# Mutating a minibinder against an Aha1-like domain

The target is an Activator of Hsp90 ATPase homologue 1/2-like C-terminal domain-containing protein.

Target sequence: MEIKLIAQVKTVINAPIEKVWEALVNPEIIKEYMFGTTVVSDWKEGSQIVWKGEWKGKAYEDKGTILQFNERSILQYSHFSPLTGKPDLPENYHVVTITLTALKKGVEVELTQDNNETEKEQKHSEDNWNTMLEGLKKFLENKVSA

Starting binder, 92 residues: NEEERERESYRELKREILRALRREYRRARRAGDEFLARIARRIIRQARENPDDASFLREVFGNRFMLFFVLYVMREAEEDEGGEDEEEEVEE

The two are predicted to dock like this:
Amino acid sequence: MEIKLIAQVKTVINAPIEKVWEALVNPEIIKEYMFGTTVVSDWKEGSQIVWKGEWKGKAYEDKGTILQFNERSILQYSHFSPLTGKPDLPENYHVVTITLTALKKGVEVELTQDNNETEKEQKHSEDNWNTMLEGLKKFLENKVSA
Amino acid sequence: NEEERERESYRELKREILRALRREYRRARRAGDEFLARIARRIIRQARENPDDASFLREVFGNRFMLFFVLYVMREAEEDEGGEDEEEEVEE
């Protein structure tokens, strides 16, 4: 198969590009629309990124690497969750790429995620990421809305 | 053997997650929070569309937005156990 199944979604967010970018990389803002998630990273290419959570005393950490970090343009990272039950091997990572494009009105946010093994998984991934983009759009537009 | 134990662990986790999601769906619908209700419904539907429990969990945990939503609703369900009283909206 010449393609790895790639989920691809996009939306237009009516907010300044600086605010859209901040919502993707500022850990305090991420907590507001990502249900209290703690994110830790040095935010530069090659550095680790860790997502921390806990439920009923059970701690977990998802991990990855920042692959591209171009302010207000591209955030690309790899992601692995041990909760998937897969071993921590390169073939079990997803690469997520988020690209911002300034428009005359608003910002186009495009997100892709690779390594979907089936068309059903690809469709579910697109649905899930679309929902994330809807949440981000709602969060940012409510903050600037009058 | 270990495979059976692993399958039982996945089944138990999925059941617990779905229970919390159904609770959140009802709460969100009652509160008029269409967005949160839609998230809960989507995950519940994906559980039915997946071939097995491990596949469902892999897809949820592989998407950080969905994972964190699930962790959130699990925490909310846990906090409600000690004082799980719905608002009484009694009309008489």

On one side of the site, a target helix presents His124, Asp127, Asn128, Thr131 and Glu134. Beside it lie the target's loop residues Met34 and Phe35, strands carrying Trp51, Trp55 and His79, and a patch around Leu83. The binder covers this surface mainly with helices 2, 3 and 4.

All structures and binding outcomes here are computer predictions, not measurements. Each mutant changes the binder and is compared with the reference, meaning the best design so far.

## 1. Phe35Tyr, Glu49Asp, Arg64Pro

In the starting binder, Phe35 lies against target Thr131, Glu134 and Gly135, and Glu49 hydrogen-bonds to target Lys120 and His124. Arg64, at the start of helix 4, touches target Trp51 and His79 and bonds to Tyr77.

The mutant ranks higher and becomes the reference. Tyr35 adds a hydrogen bond to the target's Thr131 backbone, and Asp49 keeps its predecessor's bonds. Pro64 gives up target Tyr77 but reaches Trp129. Proline suits a helix start and aromatic surroundings, though any of the three mutations could be responsible.

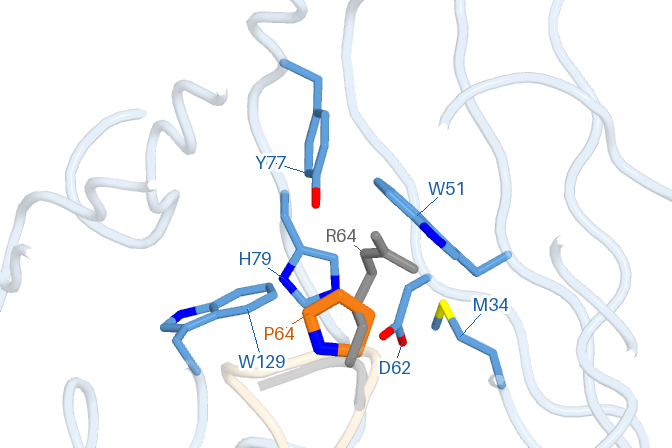
Arg64Pro near target Trp51, His79 and Trp129, with the old side chain gray, the new one orange and target residues blue. Only one of the repeated predictions is pictured each time, with dashes for its possible hydrogen bonds; only those that persist from model to model count as bonds in the text.

## 2. Tyr35Ser, Arg58Glu, Glu59Lys

Binder Tyr35 covers the target helix around Thr131. Arg58 sits near target Lys86, and Glu59 near target Glu121 while bonding to His124, so both face like charges.

Computed binding goes down sharply. Both charge reversals form salt bridges, but Lys59 loses target His124, and Ser35 trades the ring's packing for a bond to target Lys138. Exposed ion pairs probably repay little of that lost contact.

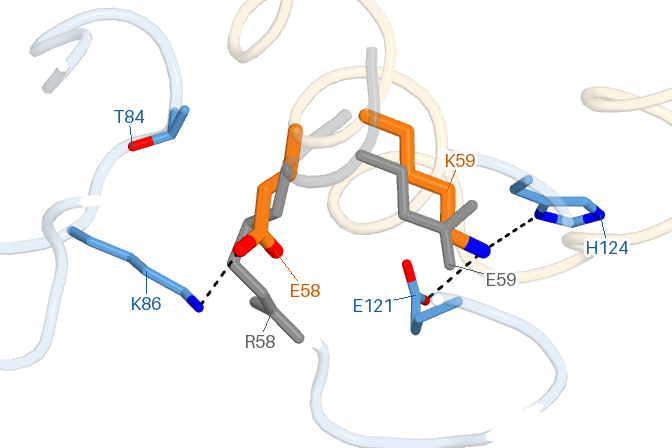
Arg58Glu and Glu59Lys with target Thr84, Lys86, Glu121 and His124.

## 3. Glu16Asp, Phe61Trp, Phe68Leu

Binder Glu16 pairs with target Lys56, Phe61 rests on target Leu83 and Thr84, and Phe68 spans target Thr37 and the Trp51 strand.

The combination is computed to be unfavorable. Trp61 keeps its partners and adds a backbone bond to target Ser81, while Leu68 leaves the strand and touches target Met34 and Thr37. Asp16 seems too short for the salt bridge, which may account for part of the loss.

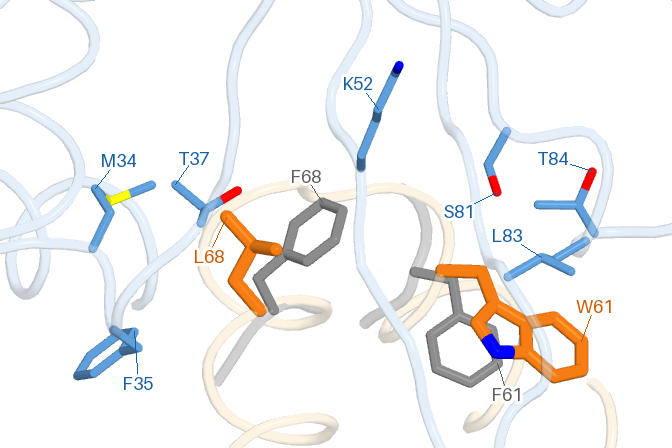
Phe68Leu and Phe61Trp with target Met34, Thr37, Leu83 and Thr84.

## 4. Glu59Leu, Leu67Gln, Phe68Ala

Binder Glu59 bonds to target His124 but lies close to the acidic Glu121. Leu67 touches target Leu83, and Phe68 sits against the target's Trp51 strand.

This set is predicted to be beneficial and is carried forward as the reference. Leu59 packs against target His124 without the charge repulsion. Gln67 keeps target Leu83 and bonds to Asp62 and Ser81, while Ala68 touches only target Met34. Binder Tyr10 and Arg75 also gain bonds to the target backbone, so less bulk at 68 may let the binder settle differently.

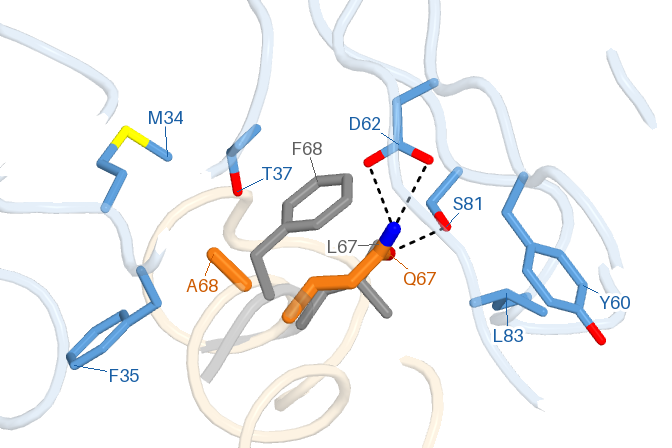
Phe68Ala and Leu67Gln with target Met34, Asp62, Ser81 and Leu83.

## 5. Arg42His, Asn63Tyr, Phe65Ser

Binder Arg42 forms a salt bridge with target Asp127 and bonds to Thr131. Asn63 touches target Trp129, and Phe65 nestles among target Met34, Phe35, Thr131 and Met132.

The mutant ranks far lower. His42 bonds to target Asn128 instead, Ser65 retains only target Met132, and Tyr63 spreads over target Ser125, Asn128 and Trp129. A large ring in this binder loop may crowd the target helix, but its effect can't be separated from the other changes.

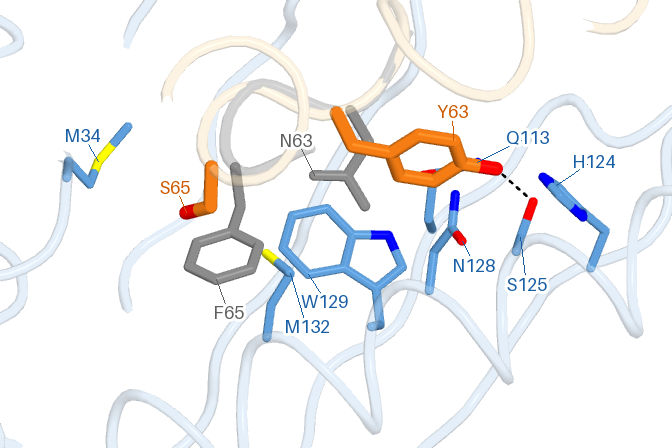
Asn63Tyr and Phe65Ser with target Met34, Ser125, Asn128, Trp129 and Met132.

## 6. Asn50Phe, Gly62Ser, Gln67Gly

Binder Asn50 only grazes target Lys120 and His124. Gly62 makes a backbone bond to target His79, and Gln67 bonds to target Asp62 and Ser81.

The predicted effect is neutral, so the reference stays. Phe50 packs against the target helix, Ser62 adds a backbone bond to target Gln113, and Gly67 loses contact. Either the glutamine's bonds are worth little or the gains offset them.

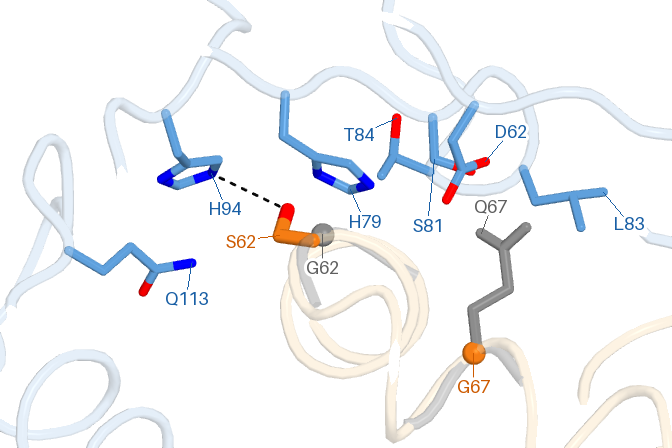
Gly62Ser and Gln67Gly with target Asp62, His79, Ser81 and Gln113.

## 7. Leu59Lys, Ala68Glu, Met74Tyr

Binder Leu59, Ala68 and Met74 rest on target His124, Met34 and Trp55, respectively.

These mutations are predicted to be strongly deleterious. Glu68 bonds to target Thr37 and Tyr60 but brings its charge near Asp62, a plausible penalty. Lys59 bonds to the target's Glu121 backbone, and Tyr74 extends to target Lys56. Lys59 was also in mutant 2, which makes it another suspect.

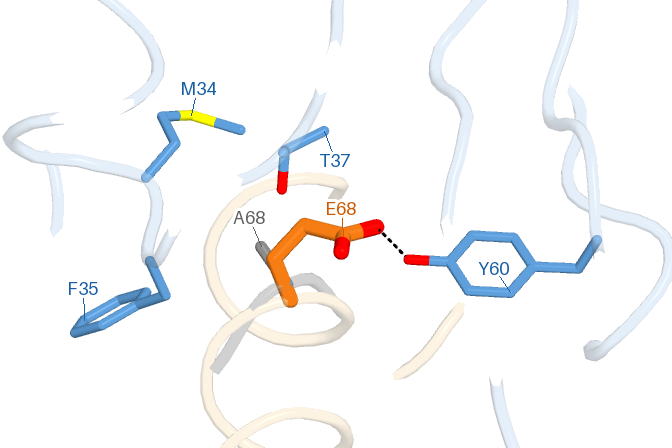
Ala68Glu with target Met34, Phe35, Thr37 and Tyr60.

## 8. Glu16Trp, Gly62Thr, Met74His

Binder Glu16 touches target Trp55 and pairs with Lys56. Gly62 bonds to target His79, and Met74 also lies on target Trp55.

Computed binding goes down. Trp16 touches target Lys56 without a salt bridge, and neither it nor His74 holds target Trp55. Thr62 swaps target His79 for His94 and Gln113. Uncovering the tryptophan could be costly, as could fitting a branched residue at 62.

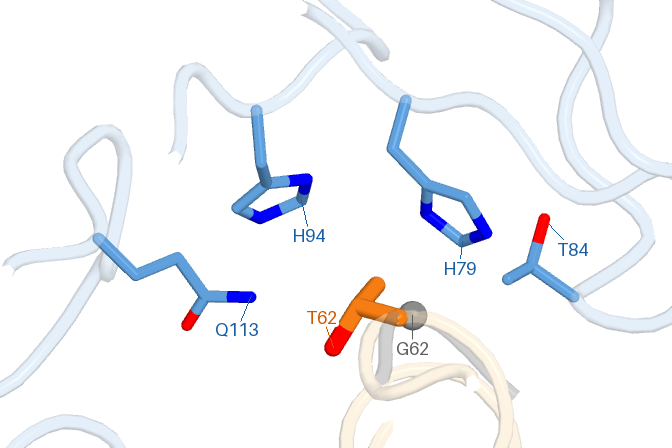
Gly62Thr with target His79, His94 and Gln113.

## 9. Arg38Leu, Leu57Ile, Glu78Tyr

Binder Arg38 pairs with target Glu134, and Leu57 brushes target Leu83 and Thr84. Glu78 bonds to target Trp55 and touches Lys56.

The ranking is essentially unchanged. Leu38 loses the salt bridge, Ile57 stays marginal, and Tyr78 keeps only target Lys56. Binder Arg42 loses its salt bridge too, suggesting that these polar contacts are dispensable, perhaps because water competes for them.

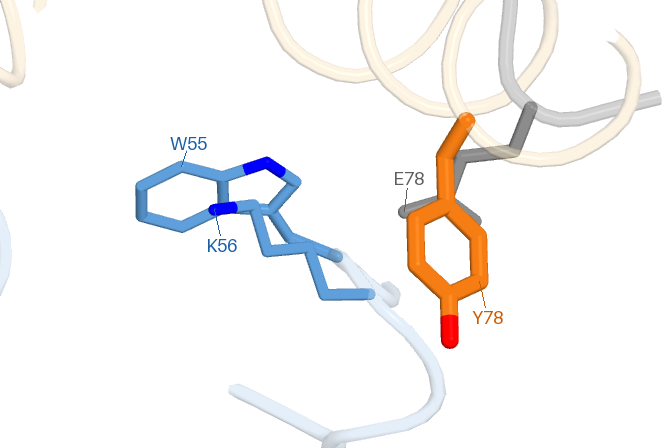
Glu78Tyr with target Trp55 and Lys56.

## 10. Leu36Arg, Leu57Phe, Phe61His

Binder Leu36 touches target Phe35. At the target's Leu83 and Thr84, binder Phe61 packs closely and Leu57 makes only glancing contact.

Computed binding holds steady. Arg36 and His61 keep the old partners, and Phe57 settles on target Thr84. This patch appears to accept a smaller, more polar ring at 61.

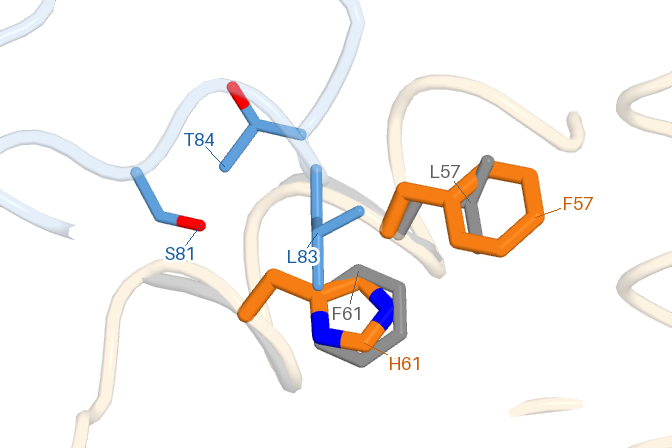
Phe61His and Leu57Phe with target Ser81, Leu83 and Thr84.

## 11. Leu13Phe, Arg38Leu, Leu57Val

Binder Leu13 sits on target Trp55, Arg38 pairs with target Glu134, and Leu57 is at the fringe of the Leu83 patch.

This mutant ranks level with the reference. Phe13 stays on the tryptophan, and Val57 remains peripheral. With Leu38 in place, binder Arg42 picks up target Glu134, possibly compensating for the missing arginine.

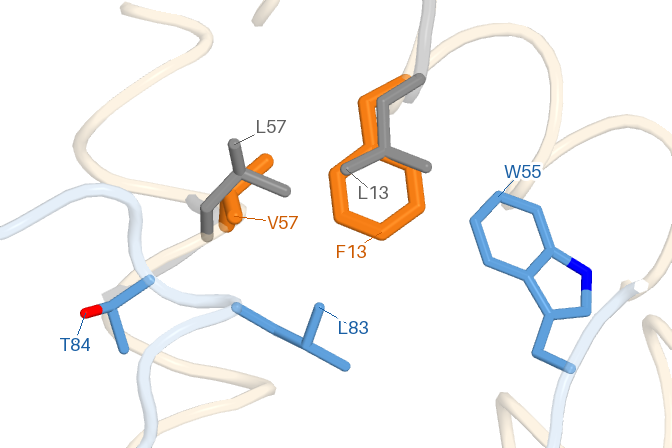
Leu13Phe and Leu57Val with target Trp55, Leu83 and Thr84.

## 12. Phe69Val, Tyr72His, Arg75Lys

Binder Phe69 and Tyr72 both lean on target Phe35, while Arg75 bonds to the target backbone at Phe35 and Glu54.

Together the mutations are predicted to be neutral. Val69 and His72 still reach target Phe35, whereas Lys75 loses the bonds. Covering that ring seems possible with quite different side chains.

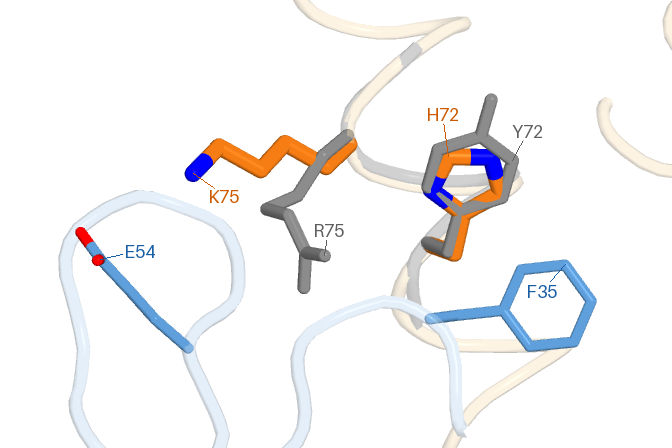
Arg75Lys and Tyr72His with target Phe35 and Glu54.

## 13. Leu13Phe, Met66Arg, Glu78Arg

Binder Leu13 touches target Trp55, and Met66 lies against target Asn128. Glu78 bonds to target Trp55 beside Lys56.

The result is computed to be unfavorable. Arg66 adds a bond to target Asn128, but binder Arg42 loses target Asp127. Arg78 drops the tryptophan bond and sits against the target's positive Lys56. Phe13 keeps its contact and was tolerated in mutant 11, so the new arginines are the likelier cause.

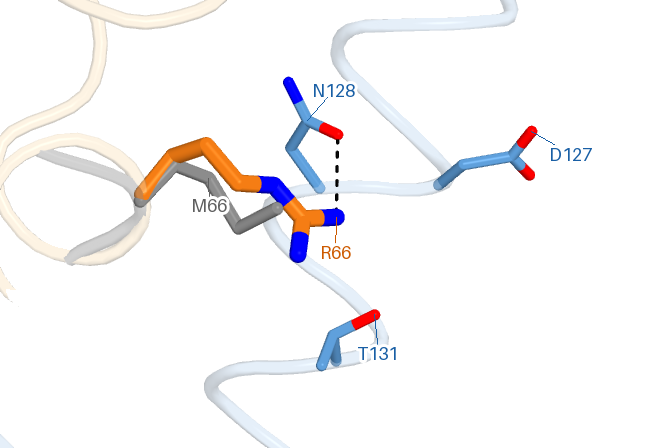
Met66Arg with target Asp127, Asn128 and Thr131.

## 14. Arg38Leu, Asn50Phe, Leu57Val

Binder Arg38 pairs with target Glu134. Asn50 skims target Lys120 and His124, as Leu57 does target Leu83 and Thr84.

Computed binding hardly moves. Phe50 packs on target Lys120 and His124, while Leu38 and Val57 make little contact. As in mutant 6, a ring at this edge brings no evident gain.

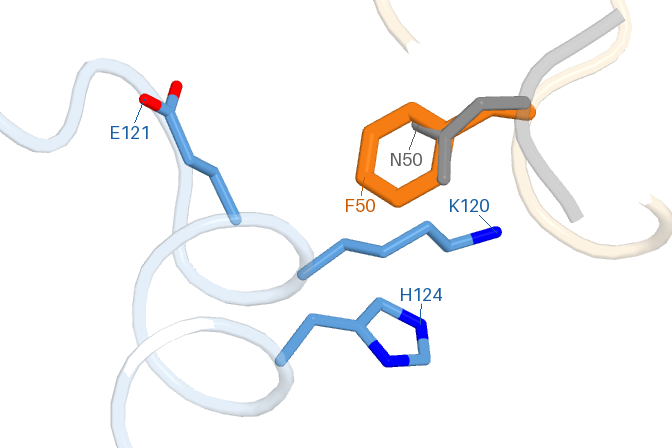
Asn50Phe with target Lys120, Glu121 and His124.

## 15. Ile39Arg, Leu59Phe, Tyr72His

Binder Ile39 rests on target Thr131, Leu59 on target His124, and Tyr72 on target Phe35.

The mutant ranks lower. All three keep their partners, and Phe59 adds target Glu121 and a backbone bond to Asn128. However, binder Leu36 and Arg42 lose target Phe35 and Asp127, respectively. His72 was tolerated in mutant 12, so charge at 39 or bulk at 59 probably disturbs the fit.

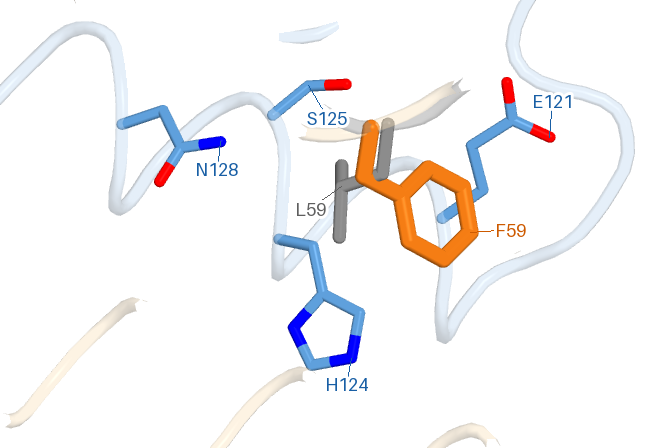
Leu59Phe with target Glu121, His124 and Asn128.

## 16. Tyr35Phe, Leu36Ala, Gly62Ser

Binder Tyr35 bonds to the target's Thr131 backbone, Leu36 touches target Phe35, and Gly62 bonds to target His79.

The prediction is neutral. The binder's Phe35 keeps the packing without the bond, Ala36 loses contact, and Ser62 shifts to target His94 and Gln113. At 35, the ring seems to matter more than the hydroxyl.

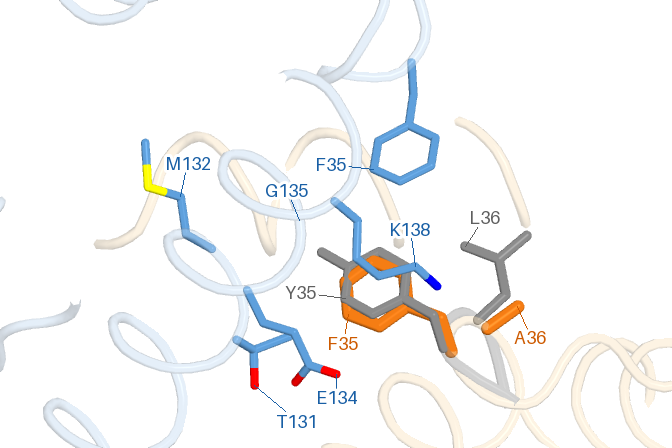
Tyr35Phe and Leu36Ala with target Phe35, Thr131, Glu134 and Gly135.

## 17. Tyr10His, Pro64Val, Phe69Tyr

Binder Tyr10 bonds to the target's Gly85 backbone. Pro64 sits among target Trp51, His79 and Trp129, and Phe69 meets target Phe35.

No clear change in rank follows. His10 nearly loses contact, Tyr69 keeps its partner, and Val64 exchanges target Trp129 for Met34. A compact nonpolar residue may be all that 64 needs.

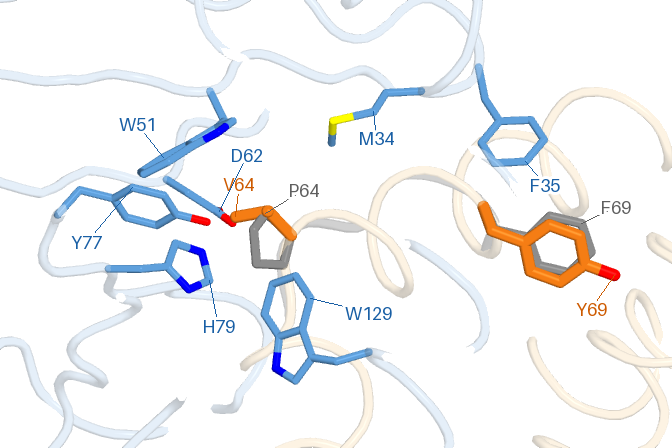
Pro64Val and Phe69Tyr with target Met34, Phe35, Trp51 and His79.

## 18. Gln46Asn, Phe65Gly, Glu76Arg

Binder Gln46 touches target His124 and bonds to Asn128. Phe65 fills the space between target Met34, Phe35, Thr131 and Met132, while Glu76 has no stable partner.

Computed binding stays about the same. Asn46 bonds to target His124 and Asn128, Arg76 remains free, and Gly65 gives up nearly all the packing. Binder Ile39 now reaches target Phe35 and Met132, perhaps filling in. Losing the ring at 65 is therefore unlikely to explain mutant 5 by itself.

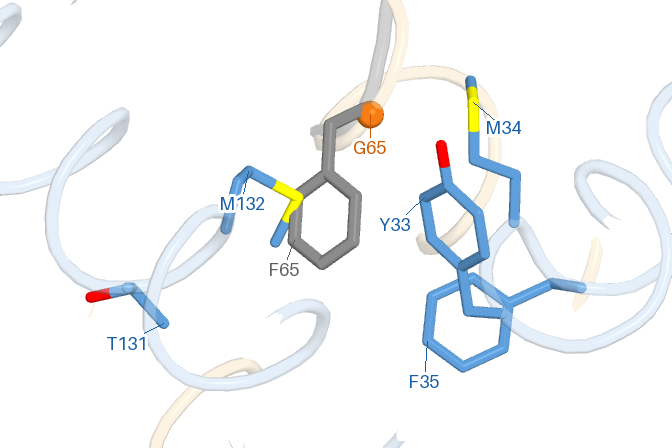
Phe65Gly with target Met34, Phe35, Thr131 and Met132.

## 19. Tyr35Phe, Asp49Glu, Met74Leu

Binder Tyr35 packs against and bonds to target Thr131, Asp49 contacts target Lys120 and His124, and Met74 lies on target Trp55.

These mutations are predicted to be neutral. The packing persists, with the bond at 35 lost and one from Glu49 to target His124 gained. Since two of mutant 1's changes are reversed here without clear cost, Arg64Pro is the likeliest source of that earlier gain.

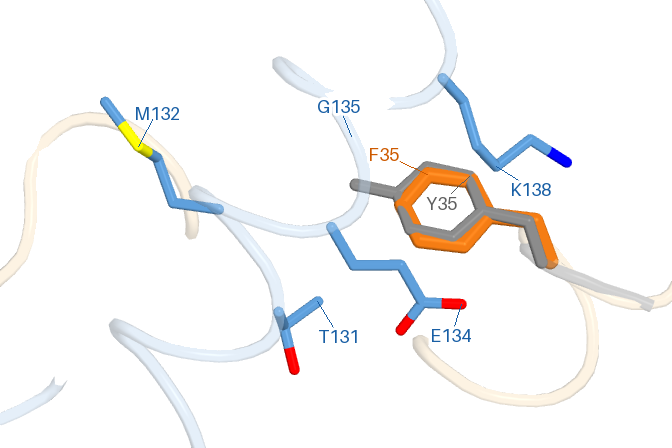
Tyr35Phe with target Thr131, Glu134 and Gly135.

## The resulting design

The best design is mutant 4, which ranks above the start and has a confidently predicted interface. It carries Phe35Tyr, Glu49Asp, Arg64Pro, Glu59Leu, Leu67Gln and Phe68Ala.

Final binder: NEEERERESYRELKREILRALRREYRRARRAGDEYLARIARRIIRQARDNPDDASFLRLVFGNPFMQAFVLYVMREAEEDEGGEDEEEEVEE

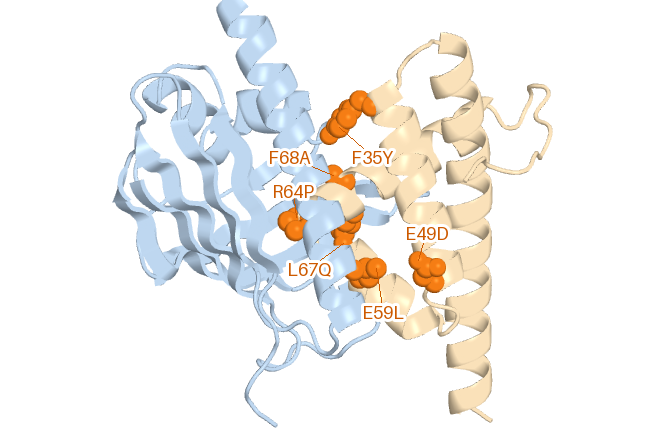
The final complex, with the target pale blue, the binder pale orange and side chains that differ from the start as orange spheres.

## What this target wants

Mutations came in groups, so preferences at single positions are inferences. The predictions favor a compact nonpolar residue, proline or valine, at binder position 64 against target Trp51 and His79. Nearby, they favor alanine at 68 and glycine or serine at 62.

Along the target helix, they favor an aromatic ring at binder position 35, isoleucine at 39 and leucine at 59 against target His124. Arg42, Asn63 and Met66 are worth keeping, since each was replaced only in lower-ranking mutants. Around target Trp55 and Lys56, the preference is for methionine or leucine at binder position 74 and glutamate at 16.

Binder positions 36, 38, 50, 57 and 69 look permissive, and even the well-packed Phe65 can be lost in one combination. The mutations to avoid first are those in the largest predicted drops: Tyr35Ser, lysine at 59, Asn63Tyr, and glutamate at 68 near target Asp62. All of those mutants gained new hydrogen bonds or salt bridges, so extra polar contacts alone are a poor guide to predicted binding here.